Shaping a nanobody against an isochorismatase-like protein

The target is an isochorismatase-like domain-containing protein from Pseudomonadota. The site in question combines a hydrophobic stretch of helix with neighbouring loops that offer both polar groups and greasy side chains.

Target sequence: MKTALLVIDVQNEYFAGGKFPQENADETAQKIAAEIHRAQTDGRLVVGVRHVSPEGAALFARGSHGADLHTSVADLLSDKPLVQKAHADCFLETDLAEILTRHSIEALDICGMMTQNCVTHTALSPAAAAYRVRVLGGLCAAPSELIHQIALRALADRTAVV

Starting nanobody: QVQLVESGGGLVQAGGSLRLSCAASGYTESFSIYGWFRQAPGKEREGVAAMSPDGRLALYADSVKGRFTISRDKGKNTVYLQMDSLKPEDTATYYCAALKFGQDEPFKMHWGQGTQVTVSS

The predicted pose of the binder on its target:
Amino acid sequence: MKTALLVIDVQNEYFAGGKFPQENADETAQKIAAEIHRAQTDGRLVVGVRHVSPEGAALFARGSHGADLHTSVADLLSDKPLVQKAHADCFLETDLAEILTRHSIEALDICGMMTQNCVTHTALSPAAAAYRVRVLGGLCAAPSELIHQIALRALADRTAVV
Amino acid sequence: QVQLVESGGGLVQAGGSLRLSCAASGYTESFSIYGWFRQAPGKEREGVAAMSPDGRLALYADSVKGRFTISRDKGKNTVYLQMDSLKPEDTATYYCAALKFGQDEPFKMHWGQGTQVTVSS
């Protein structure tokens, strides 16, 4: 089964020094980096996702340090397809579906930030119904562990959470 | 605009109970998570309890499991924290929070002003 690993919004805004640090962000990023390496070894397509808001926005402003990919993944994603989005759902108004179709993808492994927002909206997207979706719960982060866990519980009723 | 107002704090002896209330005005059913957080002097704010908007999912910090219960009354737009078997280490300012997230807006945490809980030995 041709599988893609989707790495959502591992960007400086969500780390120490950014405008919205996530709980356990650094530890989560290390697990994500390890998963990118595994995906390269086992033949999964790796697709990065970067959220960008208009210049001057509160989070992820175009041209800001906060909108840049975090160093934990930046080099690992430099030669991979990179989707840029302005909505929580990674499919909405992006070329993600075209990339996945071009690579004959049948399954989608999802990781990244935030568990309750971009991860959730992408996993539950109508466009995601074309794929066997798995949310890699241990490779996701949220503003607090409680928010993270309740988001995973809610997702588990609707999609696979591993 | 969402406004959250906490009430029900006070002084209580160890082993006692308090019920905190959080009244929401401007509330919509689009909020994704309700929560209670607390902050003791000199410490970081920490999550205490969280729940889904329909009340079907609730989770708690390990330090309060079995003693605290989060609940919601949709008819009154009110979120509660029932705190039983209180300990001196539960002393903190308690904040109600509502988290909204969606497609087109960076999510936002809406915070109340806080209510003081003091547990004496």
């Amino acid at each position: 089964m041709k599988t893609a690993l989707l790495v959502i919004d591992v960007q400086n805004e969500y780390f120490a020094g950014g405008k919205f640090p996530q709980e356990n962000a650094d530890e989560t990023a290390q697990k994500i980096a390890a998963e990118i390496h595994r995906a390269q070894t086992d033949g999964r397509l790796v697709v990065g996702v970067r959220h960008v808001s208009p210049e001057g926005a509160a989070l992820f402003a175009r041209g800001s340090h906060g909108a840049d990919l975090h160093t934990s993944v930046a080099d690992l994603l430099s030669d991979k397809p990179l989707v840029q989005k302005a909505h929580a759902d990674c499919f909405l108004e992006t070329d993600l579906a075209e990339i996945l179709t071009r690579h004959s993808i049948e399954a989608l492994d999802i990781c990244g930030m935030m568990t309750q927002n971009c991860v959730t909206h992408t996993a539950l997207s109508p466009a995601a119904a074309a794929y066997r979706v798995r949310v890699l719960g241990g490779l996701c982060a949220a503003p607090s562990e409680l928010i993270h866990q309740i988001a995973l519980r809610a997702l588990a009723d609707r999609t696979a959470v591993v | 605009q969402v406004q959250l107002v906490e009430s029900g704090g006070g002084l209580v002896q160890a082993g006692g109970s308090l019920r905190l209330s959080c009244a929401a005005s401007g509330y919509t059913e689009s909020f994704s998570i309700y929560g209670w957080f607390r902050q003791a002097p000199g410490k970081e704010r920490e999550g205490v309890a969280a729940m889904s908007p329909d009340g079907r999912l609730a989770l708690y910090a390990d330090s309060v499991k079995g003693r605290f219960t989060i609940s919601r009354d949709k008819g009154k737009n009110t979120v509660y924290l029932q705190m039983d078997s209180l300990k001196p280490e539960d002393t903190a300012t308690y904040y109600c929070a509502a988290l909204k997230f969606g497609q087109d807006e960076p999510f936002k945490m809406h915070w109340g002003q806080g209510t003081q809980v003091t547990v004496s030995s």

Residues are numbered sequentially along each chain, not by an antibody scheme. Every structure and outcome here is computed, with each effect judged from a predicted interface and nothing measured. Each round applies its swaps to the running best and is compared with it.

1. The CDR3 swaps p.Leu99Phe and p.Phe107Tyr are predicted to be harmless, though no real gain. Phe99 keeps leucine's contact with target Ile147 but loses Gln116, while Tyr107 holds target Phe20 and Leu59 and lets go of Tyr14 and Met114. A new salt bridge from binder Arg56 to target Asp157 may compensate. The starting design remains the running best.

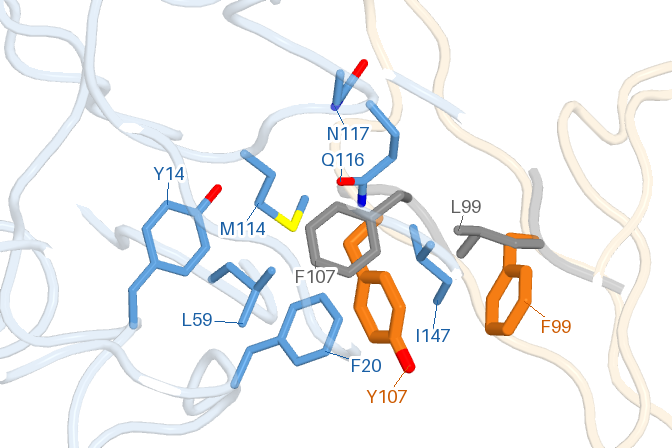
The swaps p.Leu99Phe and p.Phe107Tyr near target Phe20, Leu59, Gln116 and Ile147, with old side chains in gray, new ones in orange and target residues in blue. Throughout, dashed lines are the polar contacts of just the one model drawn; the text goes by what most predictions agree on, which may be fewer bonds.

2. Together, p.Phe101Ser and p.Gly102Thr in CDR3 are predicted to be helpful. Phe101 rested against target Gln116 and Asn117, whereas Ser101 hydrogen-bonds to His121, as binder Gln103 now does too. Thr102, like glycine, only grazes the target. This polar patch plausibly prefers a hydrogen-bonding partner to an aromatic ring. Both swaps are carried forward.

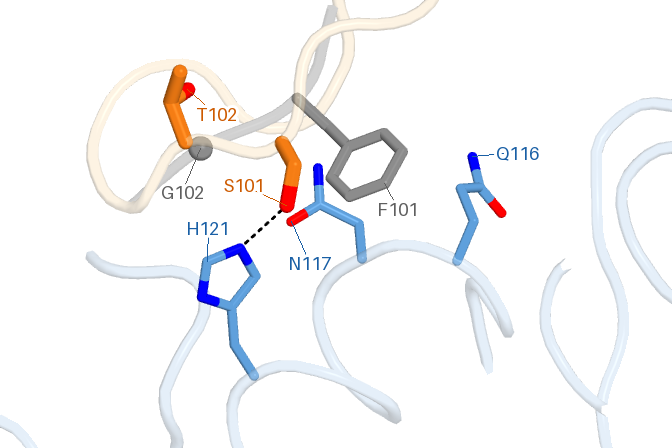
The swaps p.Phe101Ser and p.Gly102Thr beside target Gln116, Asn117 and His121.

3. Pairing p.Ile33Pro in CDR1 with p.Ser101Thr is predicted to be harmful. Thr101 still finds hydrogen bonds, to target Asn117 and His121, but Pro33 keeps only Ile150 and gives up Gln116. Binder Leu99 also loses target Gln116 and Ile147, and binder Leu57 loses Ala154. Thinner packing is the likely cost, and the pair is dropped.

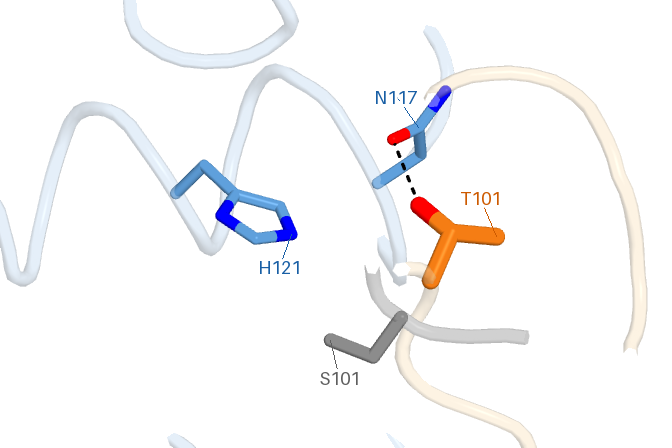
The swap p.Ser101Thr with target Asn117 and His121.

4. The CDR3 swaps p.Glu105Arg and p.Pro106Ile are predicted to be helpful. Pro106 lay against target Ala88, while Ile106 settles among His51, Phe60 and Cys118, a pocket that appears to suit a branched hydrophobic group. Glu105 had no stable contact, and Arg105 takes over the backbone hydrogen bond to target Asn117 from position 106, so there is no sign that its charge matters. Binder Gln103 sheds some hydrogen bonds, but Thr102 gains one to target His121. Both swaps join the running best.

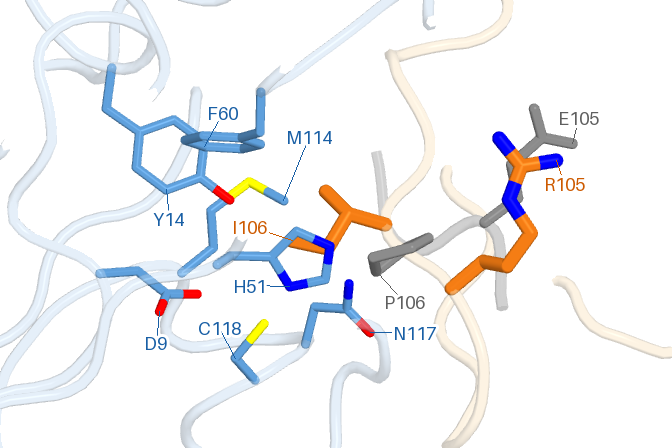
The swaps p.Glu105Arg and p.Pro106Ile among target His51, Phe60, Asn117 and Cys118.

5. Combining p.Leu57Val in CDR2 with p.Phe107Ile is predicted to be harmful. The shorter Val57 keeps target Ile150 and Arg153 but no longer reaches Ala154. Phe107, by now only brushing target Phe20, Met114 and Asn117, becomes an isoleucine that brushes Phe20 alone. Binder Ser101 also loses hydrogen bonds to target Asn117 and His121. Either swap could be responsible, and neither stays.

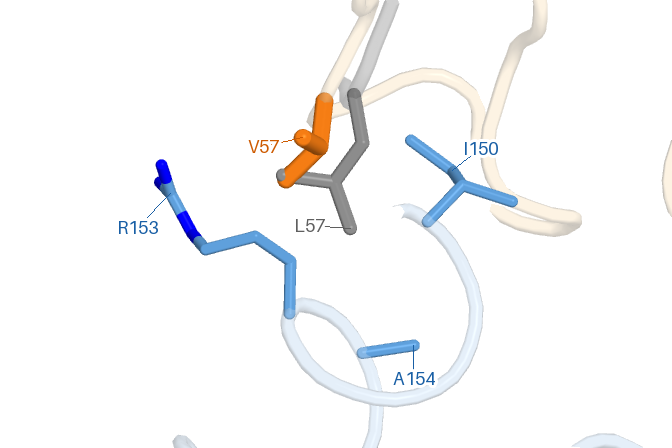
The swap p.Leu57Val against target Ile150, Arg153 and Ala154.

6. The set p.Ser52Thr, p.Pro53Ala, p.Gln103Ala and p.Asp104Thr is predicted to be helpful. In CDR2, threonine's extra methyl turns a glancing touch on target Ile150 into proper packing, while position 53 stays out of contact. In CDR3, Ala103 trades glutamine's side-chain contacts with target Asp89 and Leu92 for packing on His121, keeping its main-chain bonds to Ala88 and Asp89. Thr104 retains just a backbone bond to target His87, losing aspartate's other bonds to His87 and Ala88. The credit cannot be divided, and all four are carried forward.

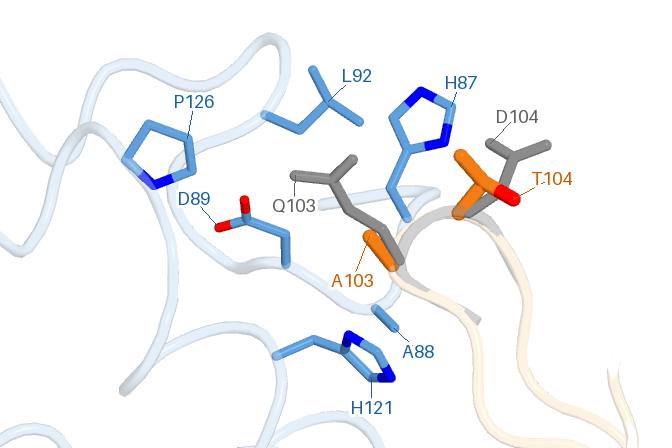
The swaps p.Gln103Ala and p.Asp104Thr beside target His87, Ala88, Asp89, Leu92 and His121.

7. In CDR2, p.Arg56Val and p.Ala58Lys are predicted to be harmless. Neither arginine nor valine at 56 holds a lasting contact, and Lys58 skims target Ile150 just as alanine did. These side chains seem peripheral, and the running best is unchanged.

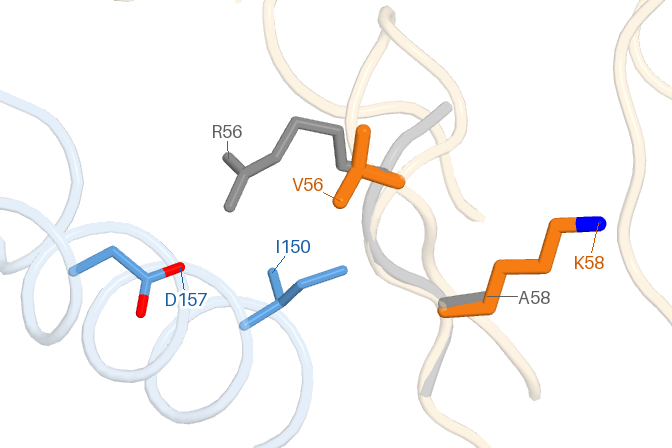
The swaps p.Arg56Val and p.Ala58Lys near target Ile150 and Asp157.

8. The swaps p.Ile33Leu and p.Thr102Asp are predicted to be harmful. Leu33 keeps target Ile150 and even adds Gln116. Asp102, however, loses threonine's backbone hydrogen bonds to target Asn117 and His121, and binder Ser101 loses its backbone bond to His121. A carboxylate may unsettle this turn, though it is not tested alone. The pair is set aside.

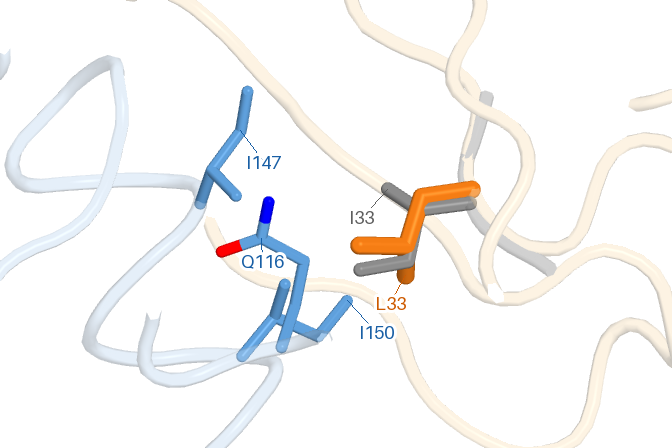
The swap p.Ile33Leu with target Gln116, Ile147 and Ile150.

9. Making p.Ile33Ser, p.Leu59Phe, p.Ser101Leu and p.Thr102Gln at once is predicted to be severely harmful. Before, binder Ile33 and Leu59 both pressed on target Ile150, and binder Ser101 and Thr102 bonded to Asn117 and His121. The variant cannot be placed reliably, so its contacts offer no explanation. Disturbing both regions together may be too much, and nothing is kept.

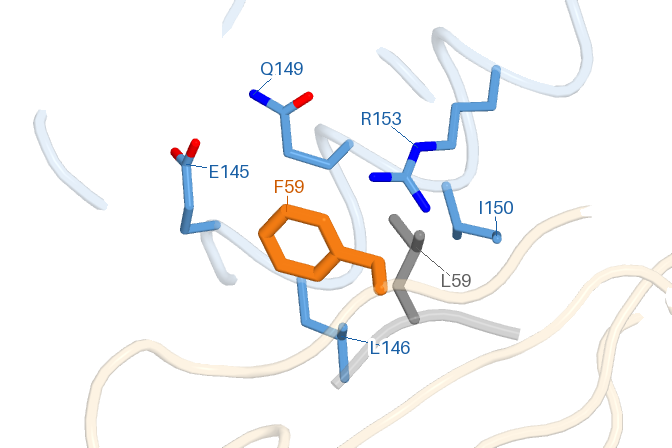
The binder swap p.Leu59Phe beside target Leu146, Gln149, Ile150 and Arg153.

10. The group p.Thr52Ala, p.Leu59Gly, p.Ile106Glu and p.Lys108Arg is also predicted to be very harmful. Ala52 and Gly59 barely reach the target helix around Ile150 that their predecessors packed against. Glu106 abandons target His51, Phe60 and Cys118, as one might expect of a charge offered to a largely nonpolar pocket. Arg108 loses lysine's bond to the target Lys19 backbone and only grazes target Phe20 and Leu59. All four are discarded.

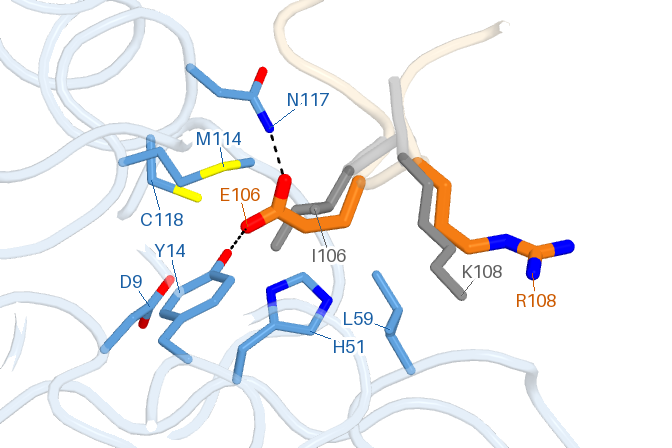
The swaps p.Ile106Glu and p.Lys108Arg with target Tyr14, His51, Leu59 and Cys118.

11. Enlarging two side chains with p.Ala50Leu and p.Met109Trp is predicted to be strongly harmful. Ala50 in CDR2 sat against target Leu146 and Ile150, and Met109 in CDR3 against Phe20, Pro143 and Ile147. No trustworthy binding arrangement emerges for the variant. Crowding at one or both positions is a reasonable guess, and the running best stands.

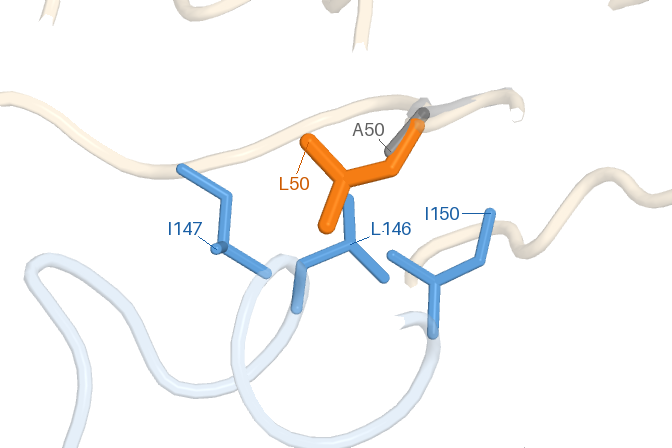
The swap p.Ala50Leu near target Leu146, Ile147 and Ile150, with the variant laid onto the earlier design's pose.

12. The swaps p.Ala58Thr, p.Arg105Pro, p.Phe107Ser and p.Met109Val are predicted to be harmful by a wide margin. Pro105, which has no backbone NH, loses the bond to target Asn117, and binder Ser101 and Thr102 lose theirs as well. Val109 keeps target Pro143 but falls short of Phe20 and Ile147. Positions 58 and 107 touch only lightly before and after, so the other two are the likelier causes. None is retained.

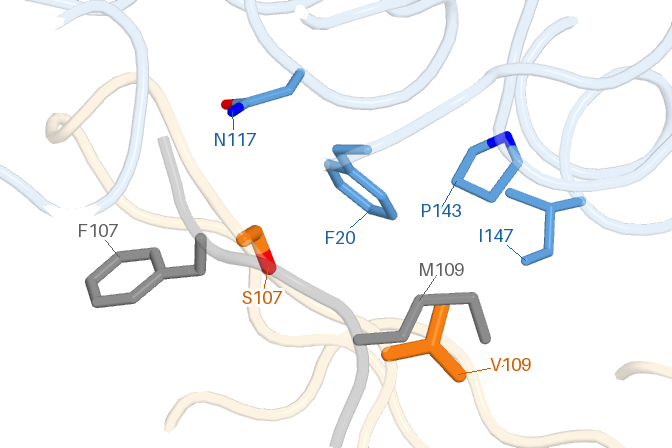
The swaps p.Phe107Ser and p.Met109Val near target Phe20, Asn117, Pro143 and Ile147.

13. Taken together, p.Leu57Phe, p.Leu99Val, p.Thr102Ser and p.Lys108Thr are predicted to be harmless. Phe57 still covers target Ile150, Arg153 and Ala154, Val99 still meets Gln116 and Ile147, and Ser102 preserves both backbone bonds. Thr108 keeps packing on target Phe20 and Leu59 without the bond to Lys19, which suggests that bond is dispensable. With no clear gain, the running best stays.

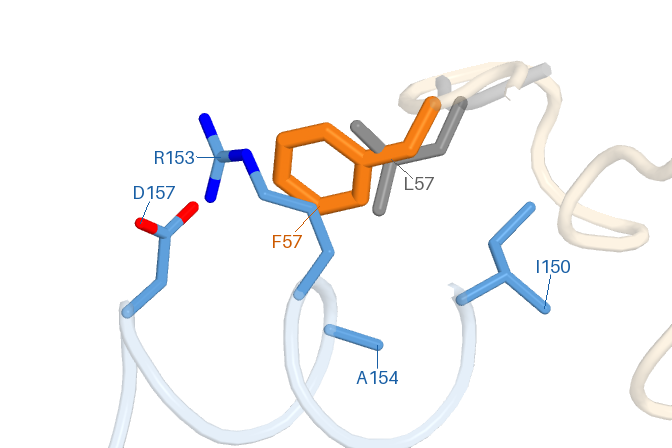
The swap p.Leu57Phe against target Ile150, Arg153, Ala154 and Asp157.

14. The combination p.Leu57Phe, p.Thr102Ser, p.Ala103Pro and p.Met109Ile is predicted to be neutral. Phe57 and Ser102 again reproduce the old contacts, and Pro103 matches alanine's main-chain bonds to target Ala88 and Asp89 and its packing on His121. Ile109 loses target Ile147 but, unlike valine, holds Phe20 as well as Pro143. These swaps are not adopted.

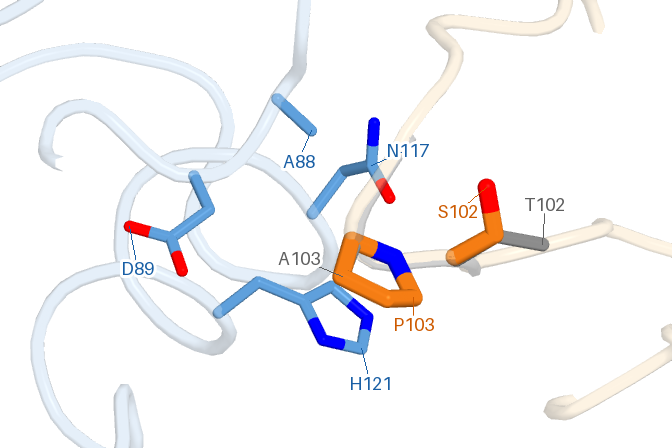
The swaps p.Thr102Ser and p.Ala103Pro with target Ala88, Asp89, Asn117 and His121.

15. Introducing p.Arg56Tyr and p.Ile106Phe is predicted to be harmful. Tyr56 gains a hydrogen bond to target Asp157, where arginine had none. Phe106 keeps target Phe60 but leaves His51 and Cys118 for Tyr14, Phe20, Leu59 and Met114, while binder Thr102 and Arg105 lose their backbone bonds to target Asn117. The ring may fit the pocket poorly and shift the loop, despite its broader contact. Both are dropped.

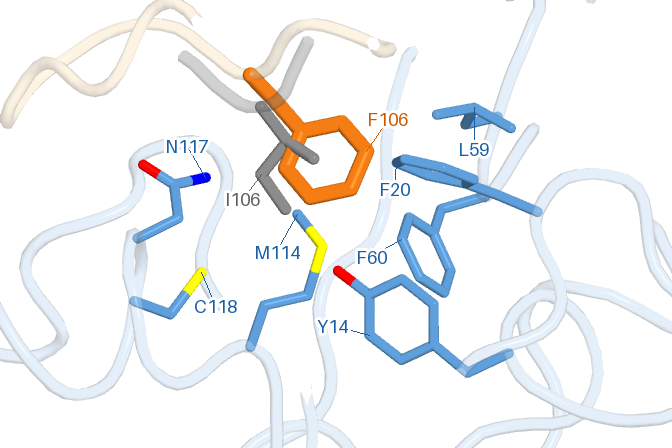
The swap p.Ile106Phe among target Tyr14, Phe20, Leu59, Phe60, Met114 and Cys118.

16. The swaps p.Thr52Tyr, p.Ser101Glu, p.Ala103Ile and p.Thr104Asn are predicted to be harmless overall. Tyr52 adds target Ala154 to Ile150. Glu101 bonds to and packs on target His121 but loses Gln116 and Asn117. Ile103 exchanges its main-chain bonds for packing on target Leu92, and both Asn104 and binder Thr102 lose backbone bonds. New packing may offset these losses, but the contacts do not fully explain the tie. The running best holds.

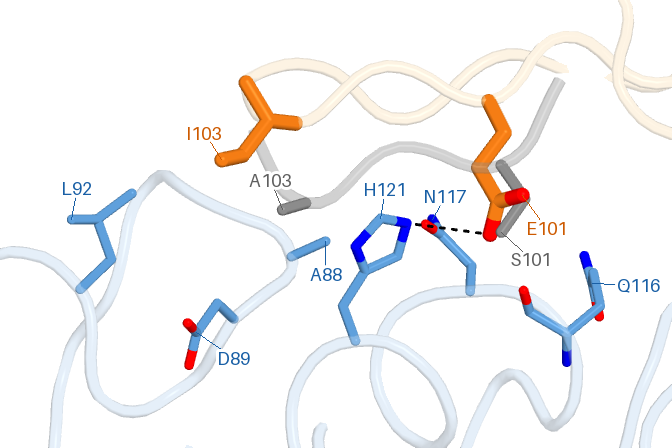
The swaps p.Ser101Glu and p.Ala103Ile beside target Ala88, Asp89, Leu92, Asn117 and His121.

17. The pair p.Leu59Trp and p.Lys108Ile is predicted to be very harmful. Trp59 adds target Glu145 and Leu146 to leucine's contacts, but Ile108 loses its hold on target Lys19, Phe20 and Leu59. Binder Leu57, Leu99 and Thr102 also lose contacts with target Ile150, Gln116 and Asn117, respectively. The bulky indole may nudge the nanobody out of position, although the swaps are not separated. Neither is kept.

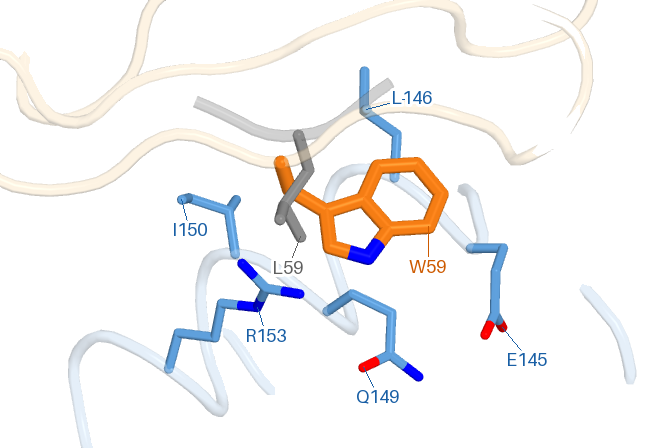
The binder swap p.Leu59Trp against target Glu145, Leu146, Gln149, Ile150 and Arg153.

The best design overall comes from round 6 and carries the swaps of rounds 2, 4 and 6. It is predicted to be far better than the start, with a confidently modelled interface.

Final nanobody: QVQLVESGGGLVQAGGSLRLSCAASGYTESFSIYGWFRQAPGKEREGVAAMTADGRLALYADSVKGRFTISRDKGKNTVYLQMDSLKPEDTATYYCAALKSTATRIFKMHWGQGTQVTVSS

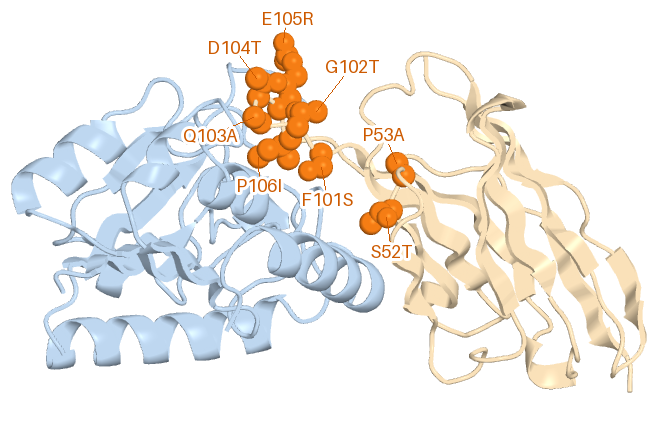
The whole final complex, with the target in pale blue, the binder in pale orange and side chains that differ from the start as orange spheres.

So what does this target want? Along its helix from Leu146 to Ala154, the predictions favor close, mostly hydrophobic packing from binder Ile33, framework Phe37, Ala50, Thr52, Leu57, Leu59 and Leu99. There is some freedom here, with phenylalanine tolerated at 57, tyrosine at 52, and valine or phenylalanine at 99. Every round that changes 33, 50 or 59 fares worse, though always with other swaps present.

At target Asn117, His121 and the loop from His87 to Asp89, the predictions favor a CDR3 that offers hydrogen bonds, many through its backbone. That means a polar residue such as serine at 101, threonine or serine at 102, and compact alanine or proline at 103, followed by Thr104 and Arg105. Further along, they favor isoleucine at 106 for the pocket of target His51, Phe60 and Cys118, lysine or threonine at 108, and methionine or isoleucine at 109 to reach target Phe20.

The choices to avoid, on the evidence of these combined swaps, are aspartate or glutamine at 102, proline at 105, a charge or an aromatic ring at 106, and extra bulk at 50, 59 or 109. A larger side chain that touches more of the target is not necessarily favored, especially when its neighbours lose their own contacts.